A minibinder against a DUF2004 domain

The binder covered a mixed surface on a DUF2004 domain-containing protein from Gammaproteobacteria. The target's C-terminal strand offered backbone groups for pairing, a neighbouring patch presented aromatic and aliphatic side chains, and acidic residues lay around both. The structures described here were computed, as was each verdict on whether a mutation strengthened, weakened or maintained binding; nothing was measured.

Target sequence: MDKKVELALEAIKASRGTESGEYGIDLFVSHHLDELPAAVWLEILGKENPSFDDILSALVVAYVEDDVCDFTLPNDVTNYLISVSFDENGQVVDISMES

Starting minibinder, 94 residues: PDEILGTFEFEVDGEDFLVEVRRSRRVGVHVSLAPNVGSPGRLSITPPEEPPDLAARVTEEFARDMARAFIEARRRGELFEMMDRQREEMSRLQ

The two are predicted to dock like this:
């Protein structure tokens, strides 16, 4: 696993329930829990009623560059991304939800 | 790296906003909105195609309209609906 990807996933996990997660991972998870049918969750996760942590574990890499890592859900079930941006020193500076 | 097309910082209803319009190879033109300037969290709205009237989207007027829509949508618990509407709005010919 790319080190940048690991750092990005750790940042996403740490953002849960904080200001930086409010319009990022918290919103992403709550929306998809509300909108995706149980059959879709069963297909991508093997569970009809996934937890927050289950959904975090299901995130897949959609894009990686030096300054950004994007994550989404498998099987193109959503057009939304969680995007993690990095500064020139490789430190996470932003977590956003992108449509 | 993204090309920054415009950066707008302003206040609406006592709340500070940072709105950036950017273009990237990754997603094309997108607009990010960060409420409470200094917060690491933000929303980014990416229309499926580059807006036909891009100049109108790279203005403080558009940025303020987006911030007002965000405030109303947050109040109603309709942020995803707001994001979808803004995506459609940016795709329309003005």
């Amino acid at each position: 696993m790319d080190k940048k990807v690991e750092l990005a996933l750790e940042a996403i996990k740490a953002s849960r329930g904080t200001e930086s997660g409010e319009y990022g991972i918290d919103l992403f998870v709550s929306h998809h829990l509300d909108e995706l049918p149980a059959a879709v969750w069963l297909e991508i996760l093997g569970k009809e009623n996934p937890s927050f942590d289950d959904i975090l574990s299901a995130l897949v890499v959609a894009y990686v560059e030096d300054d950004v890592c994007d994550f989404t859900l498998p099987n193109d079930v959503t057009n939304y991304l969680i995007s993690v941006s990095f500064d020139e020193n490789g430190q996470v500076v932003d977590i956003s939800m992108e449509s | 790296p993204d090309e920054i097309l415009g950066t707008f910082e302003f206040e609406v209803d006592g709340e500070d906003f940072l709105v950036e319009v950017r273009r990237s190879r990754r997603v094309g033109v997108h607009v990010s909105l960060a409420p409470n300037v200094g917060s690491p969290g933000r929303l980014s709205i990416t229309p499926p195609e580059e807006p036909p009237d891009l100049a109108a989207r790279v203005t403080e007027e558009f940025a303020r309209d987006m911030a007002r829509a965000f405030i109303e949508a947050r109040r109603r618990g309709e942020l995803f609906e707001m994001m979808d509407r803004q995506r459609e709005e940016m795709s329309r010919l003005q």

In the starting model, the binder's fourth strand paired with the target's terminal strand, with R42 and S44 making backbone hydrogen bonds to the stretch from target M97 to S99. Binder P35, L43, F70, R74 and L79 surrounded target Y23, while the binder's second helix covered target L27, H31, Y80 and M97. Each variant was built from the best design so far, the incumbent, and compared with it.

The first variant, F80->M/M90->R, altered the second helix. Binder F80 had rested against target L27, H31, Y80 and M97, whereas M90 had no lasting partner on the target. The pair was predicted to be harmful. No reliable bound arrangement emerged, so the loss could not be assigned to either the missing ring or the added charge.

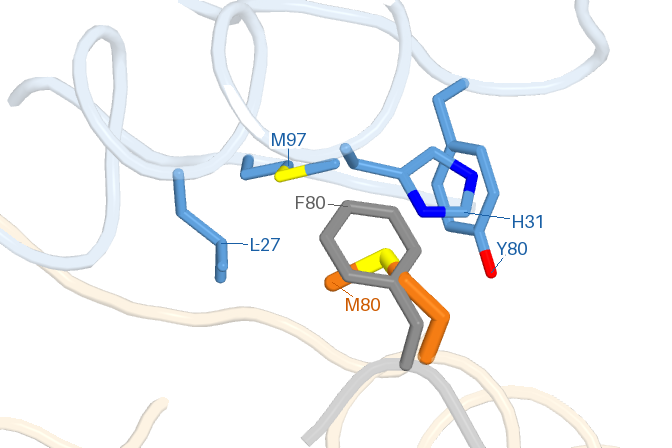
Binder F80->M beside target L27, H31, Y80 and M97, with the old side chain gray, the new one orange and target residues blue. The close-ups each come from a single predicted structure, whose polar contacts are dashed; the text counts only contacts that most of the models share.

P1->K/R26->W changed two binder loop residues. P1 had grazed target D67, and R26 had lain against target Y63, V68 and D70 while forming salt bridges with D70 and E98. The prediction was that this was harmful, and the binder could not be placed with confidence. Tryptophan cannot balance acidic neighbours as arginine does, which was a plausible cause, although the mutations were not separated.

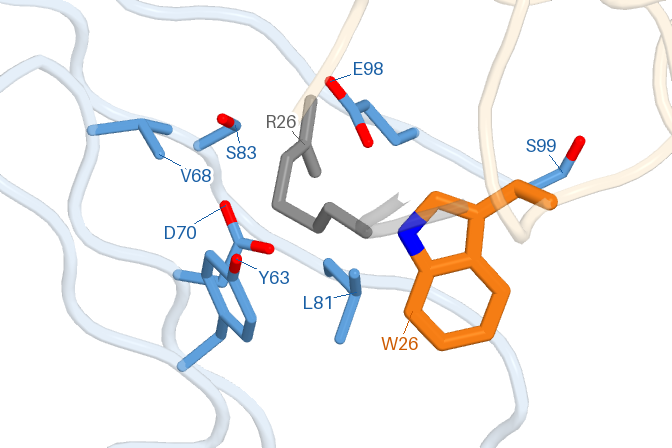
Binder R26->W, laid onto the earlier design's pose, near target Y63, V68, D70 and E98.

In P35->D/R42->T, the binder exchanged a loop proline that touched target Y23 and a strand arginine that contacted target S96, formed a salt bridge with D94 and paired its backbone with M97. This too was predicted to be harmful, with the complex left uncertain. Both mutations made the binder more negative, which probably suited the acidic surface poorly.

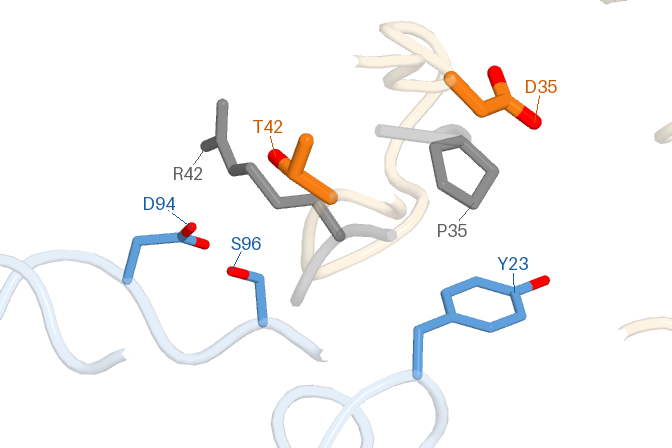
Binder P35->D/R42->T with target Y23, D94 and S96.

F80->M was then made alone, replacing the ring that met target L27, H31, Y80 and M97. It was predicted to be harmless but no improvement, and the starting design remained the incumbent. Methionine reached the same residues, suggesting that a flexible nonpolar chain could stand in for the ring. The first variant's loss therefore pointed to M90->R or to the combination.

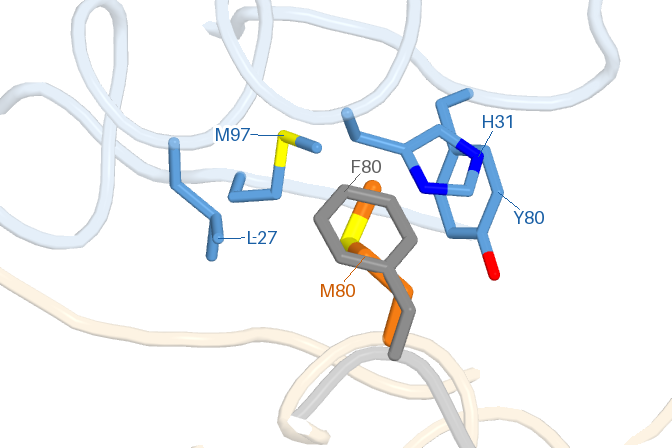
Binder F80->M among target L27, H31, Y80 and M97.

N36->R replaced a binder loop residue that had no persistent contact with the target. The mutation was predicted to be helpful, and the variant became the incumbent. The arginine formed a salt bridge with target E22, although binder T46 lost its hydrogen bond to target S99. A long, positive side chain apparently reached an acid that asparagine had left unused.

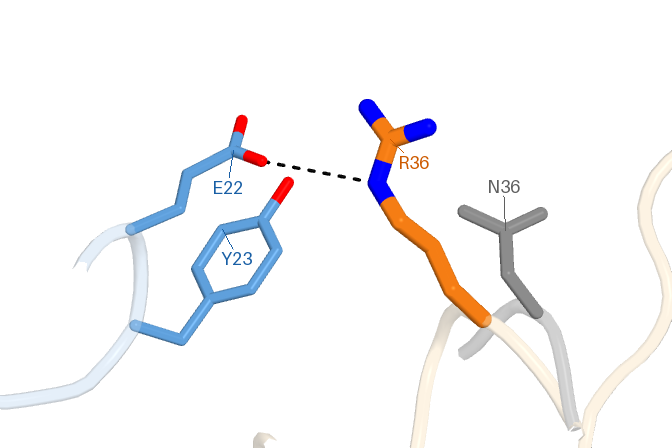
Binder N36->R with target E22 and Y23.

R25->L/R42->Q removed two binder arginines. R25, in a loop, had made no regular contact, while R42 had held its salt bridge with target D94. The variant was judged harmful in the computation. L25 stayed unengaged, and Q42 kept the backbone bond to target M97 and touched S96, but the salt bridge was gone, as was the contact of binder R87 with target S99. The lost charge pair was the likeliest cause, though R25->L may have contributed.

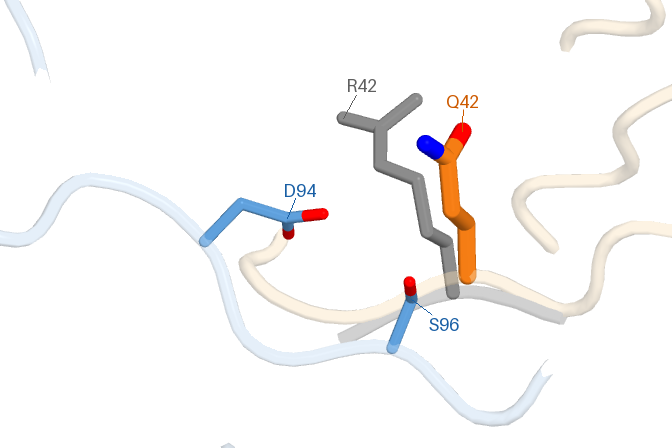
Binder R42->Q with target D94 and S96.

R36->K/I45->G changed the binder arginine paired with target E22 and a fourth-strand isoleucine that only brushed target S99. It was predicted to be very harmful and gave no dependable model of the complex. Since lysine preserved the charge, suspicion fell on glycine, which tends to destabilize strands, but lysine's shorter reach could not be excluded.

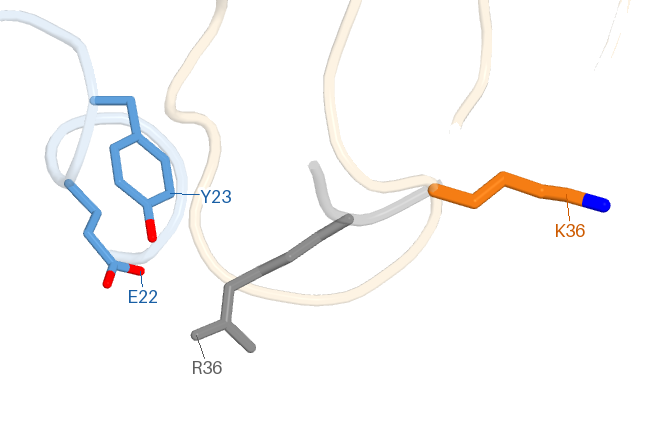
Binder R36->K, superimposed on the earlier design's pose, with target E22 and Y23.

F80->M was tried on the incumbent carrying R36, where the phenylalanine still met target L27, H31, Y80 and M97. Again it was predicted to be harmless, and it was not adopted. Methionine kept those neighbours and added a hydrogen bond from its backbone to target Y80, without evident benefit.

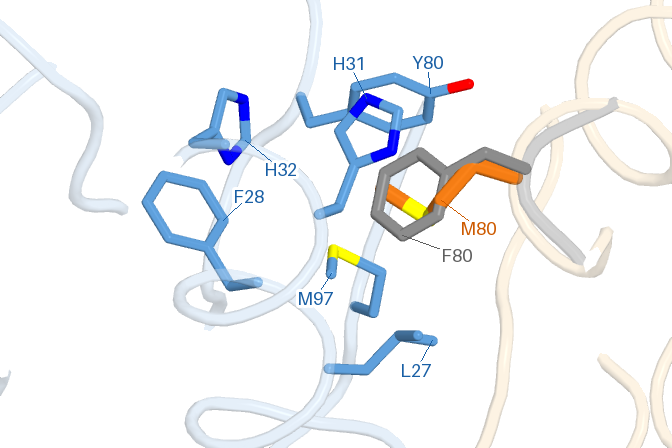
Binder F80->M with target L27, F28, H31, H32, Y80 and M97.

L43->V/R87->N shortened two binder side chains. L43, on the pairing strand, had nestled against target Y23 and M97, and R87, on the second helix, had touched target S99. The predicted effect was severely harmful, and no bound position could be trusted. Either shorter residue might have fallen short of its partners.

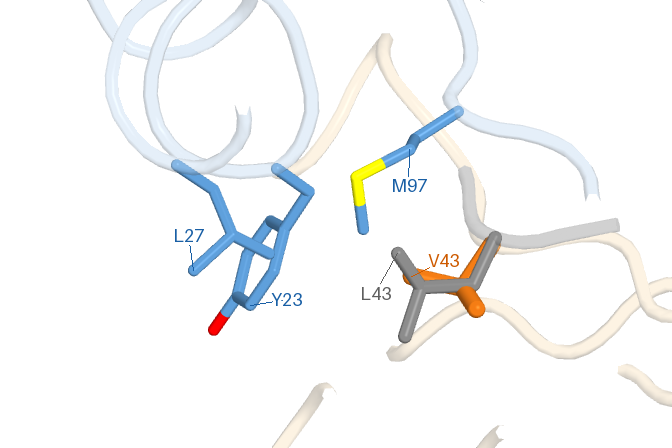
Binder L43->V with target Y23, L27 and M97.

L18->V/F80->M combined a mutation in the binder's second strand, which had no stable target contact at that position, with removal of the ring facing target L27, H31, Y80 and M97. Together they were predicted to be helpful, and both were carried forward. V18 stayed out of contact and M80 kept the same partners. Elsewhere, binder R36 gained a salt bridge with target E19, and binder P40 touched E19 and regained a backbone bond to target I95, while binder L43 and M83 lost contact with target M97. Because F80->M alone had been neutral, V18 probably contributed, alone or with M80, perhaps by adjusting the binder's fold.

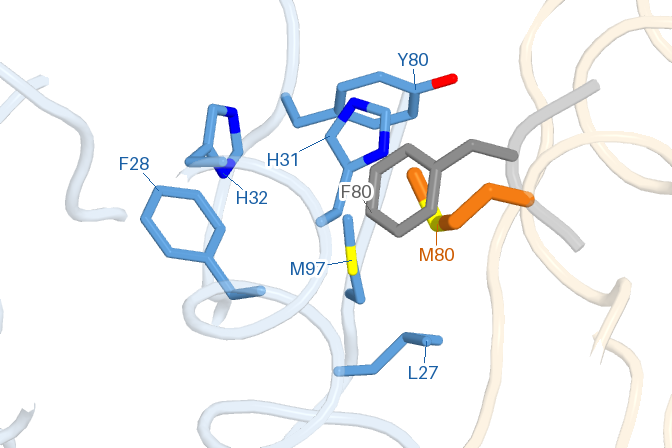
Binder F80->M near target L27, F28, H31, H32, Y80 and M97.

S44->A/R87->K addressed the target's C-terminus. Binder S44 had lain against target E98 and shared backbone bonds with M97 and S99, while binder R87 by now only skimmed S99. This variant was predicted to be helpful and took over as incumbent. A44 kept the serine's contacts, and K87 settled against target S99 with a hydrogen bond. Binder T46 also paired with the S99 backbone, and binder M83 reached target E98. Firmer anchoring of the terminus seemed responsible, though neither mutation could be credited alone.

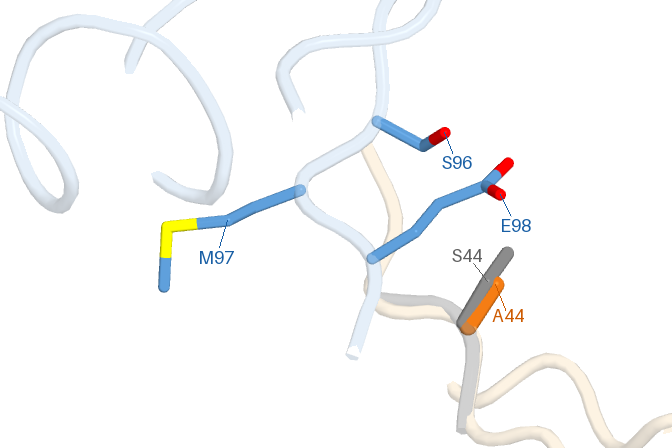
Binder S44->A with target S96, M97 and E98.

P40->I replaced the binder loop proline that sat against target E19 and S20 and bonded through its backbone to target I95. The mutation was predicted to be strongly harmful, leaving no credible docked structure. Proline restricts the backbone, and here it may have shaped the loop for entry into the strand pairing.

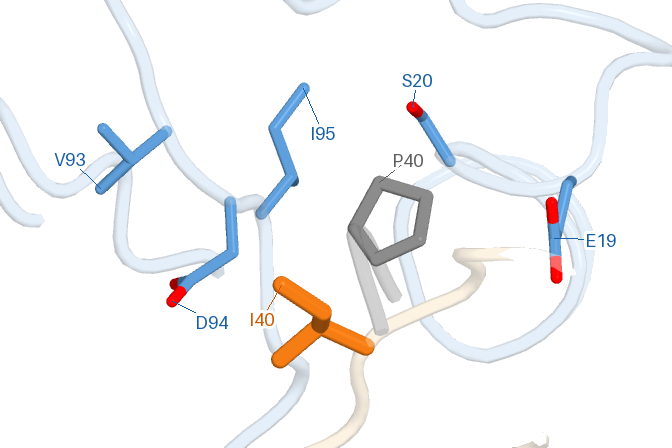
Binder P40->I, laid over the earlier design's pose, with target E19, S20, V93, D94 and I95.

L43->V was next made by itself, at a point when the binder leucine leaned on target Y23. The computation marked it as very harmful. Valine made only glancing contact with target Y23, L27 and M97. Binder P40 also lost touch with target E19, and binder R42 lost a backbone bond to target I95. Although valine generally favors strands, it appeared too short for this space, and it could have accounted for the earlier loss with L43->V/R87->N.

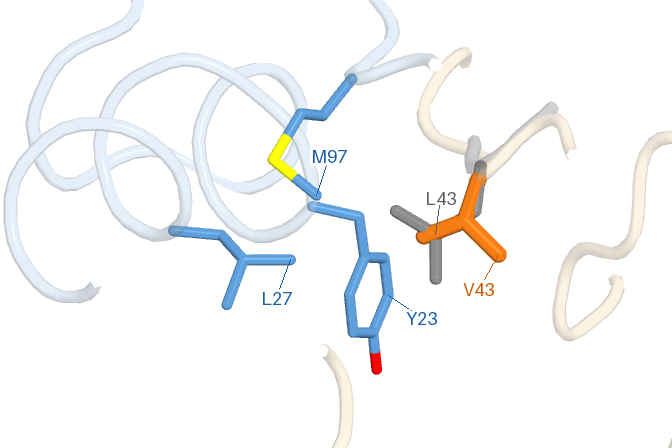
Binder L43->V beside target Y23, L27 and M97.

A44->K lengthened the binder residue that touched target E98 and paired with the backbone of M97 and S99. Predicted to be helpful, it entered the incumbent. Lysine preserved the pairing, stretched along target S96 and E98, and formed a salt bridge with E98, while binder R26 lost contact with target V68. The gain probably came from adding a charge pair across strands already joined by their backbones.

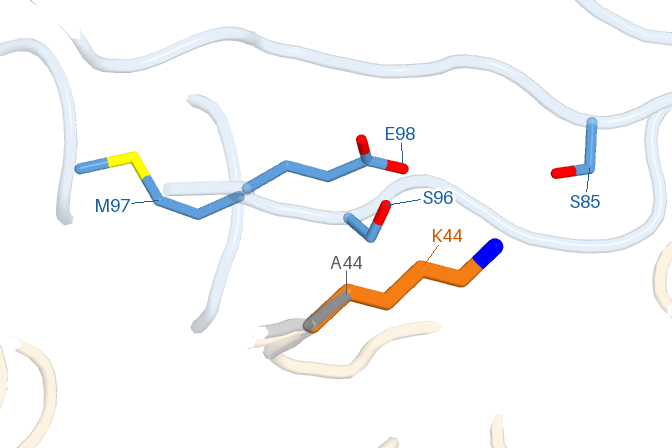
Binder A44->K with target S85, S96, M97 and E98.

R36->A truncated the binder arginine now paired with target E19. It was predicted to be harmful. Alanine found no consistent partner, and binder R42 lost its packing against target D94. Together with the original asparagine, this suggested that the position was useful when it could deliver a positive charge to the target's acidic helix.

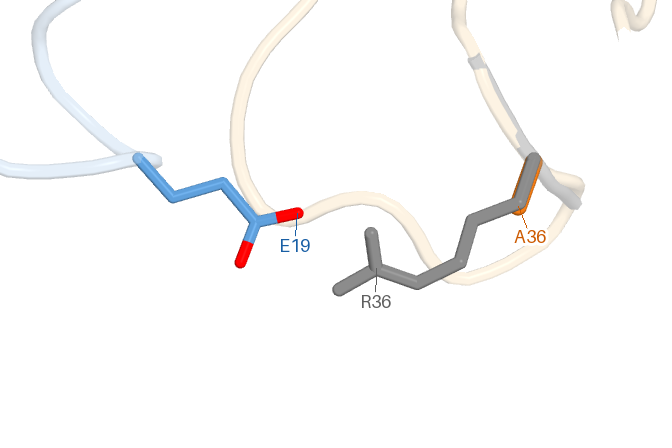
Binder R36->A with target E19.

R74->F, in the binder's first helix, replaced an arginine that both lay against target Y23 and hydrogen-bonded to it. A harmful effect was predicted. Phenylalanine touched target Y23 and E22 but could not supply the hydrogen bond. A nonpolar ring beside a glutamate was presumably a poor exchange for a positive hydrogen-bond donor.

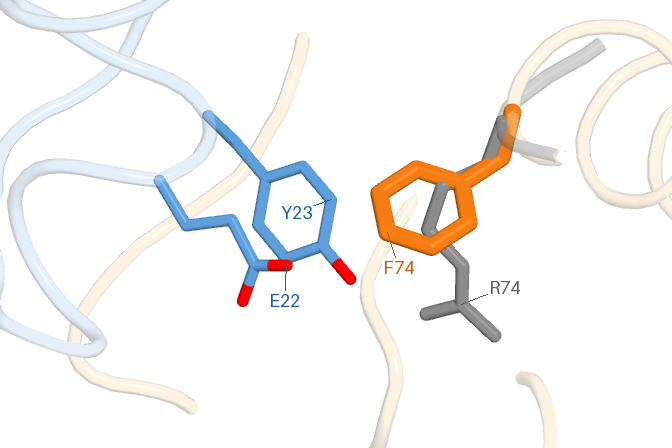
Binder R74->F with target E22 and Y23.

P35->I changed the binder loop proline resting on target Y23. It was predicted to be highly harmful. Isoleucine still touched Y23, but binder P40 lost its contact with target E19 and its backbone bond to I95, binder P1 left target D67, and binder E81 came close to the like charge of target E35. Such scattered effects suggested that the proline had helped set the loop's shape and the seating of the whole binder.

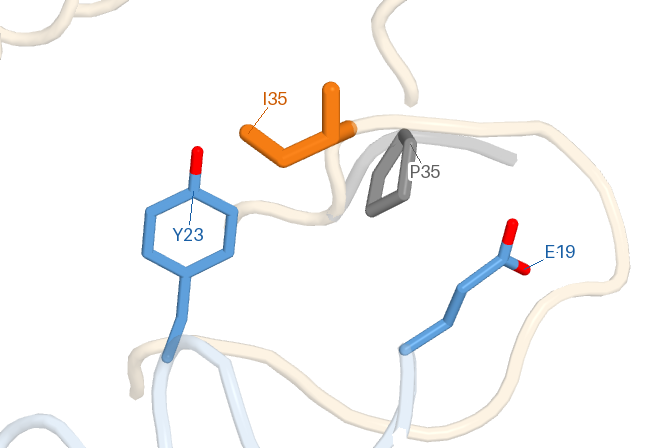
Binder P35->I with target E19 and Y23.

M83->F placed a ring on the binder's second helix, where methionine had contacted target M97, E98 and S99. The exchange was predicted to be harmless, and the incumbent stood. Phenylalanine touched target Y80 in place of M97 and kept E98 and S99, while binder R42 lost contact with target S96. The position seemed to accept either large nonpolar residue.

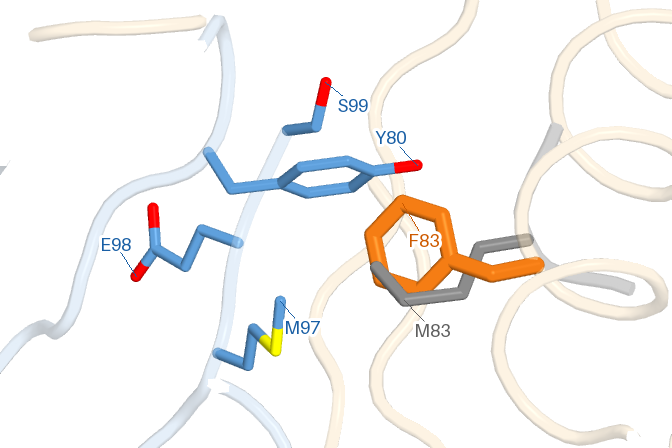
Binder M83->F with target Y80, M97, E98 and S99.

K44->L replaced the binder lysine that ran along target S96 and formed a salt bridge with E98. This was predicted to be harmful. Leucine retained the packing and the backbone bonds to target M97 and S99, but lacked the salt bridge, and binder R42 lost its contacts with target I95 and S96. Since serine, alanine and leucine all supported the pairing, lysine's advantage most likely lay in its charge.

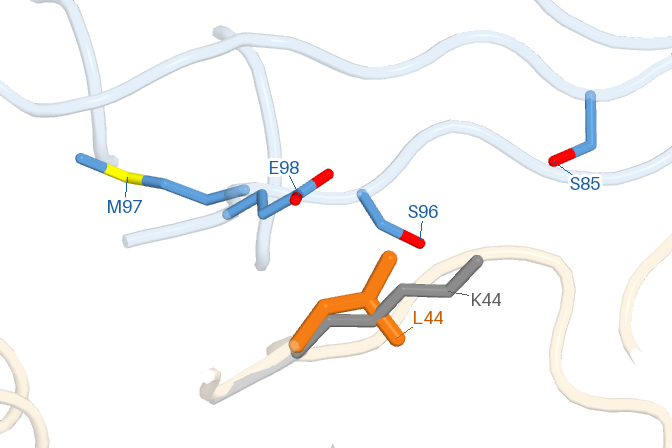
Binder K44->L with target S85, S96, M97 and E98.

The best design overall was the incumbent established by A44->K, which differed from the start by L18->V/N36->R/S44->K/F80->M/R87->K. It was predicted to bind far better than the starting design, and its interface was modelled with confidence.

Final sequence: PDEILGTFEFEVDGEDFVVEVRRSRRVGVHVSLAPRVGSPGRLKITPPEEPPDLAARVTEEFARDMARAFIEARRRGELMEMMDRQKEEMSRLQ

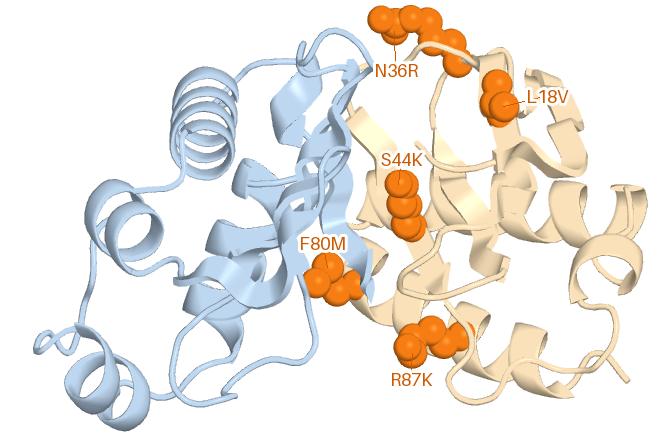
The whole final complex, with the target pale blue, the binder pale orange and the side chains that differ from the start as orange spheres.

For this target, the predictions favored a binder that paired a strand with target I95 to S99 and met the surrounding acids with long, positive side chains. Single mutations supported binder R36 near target E19 or E22, and binder K44 opposite target E98. Evidence from paired mutations was less direct, but favored keeping binder R42 at target D94 and binder R26 at target D70 and E98, with binder K87 at the terminal S99.

Around target Y23, the predictions favored the full reach of leucine at binder position 43 and a hydrogen-bonding arginine at 74, along with prolines at 35 and 40 in the loop leading to the strand. Binder positions 80 and 83 accepted either methionine or phenylalanine over the nonpolar patch, and V18 was favored in company with M80. The changes to avoid were removing positive charges that faced target acids, replacing the loop prolines, shortening L43 and, less certainly, putting glycine in the pairing strand.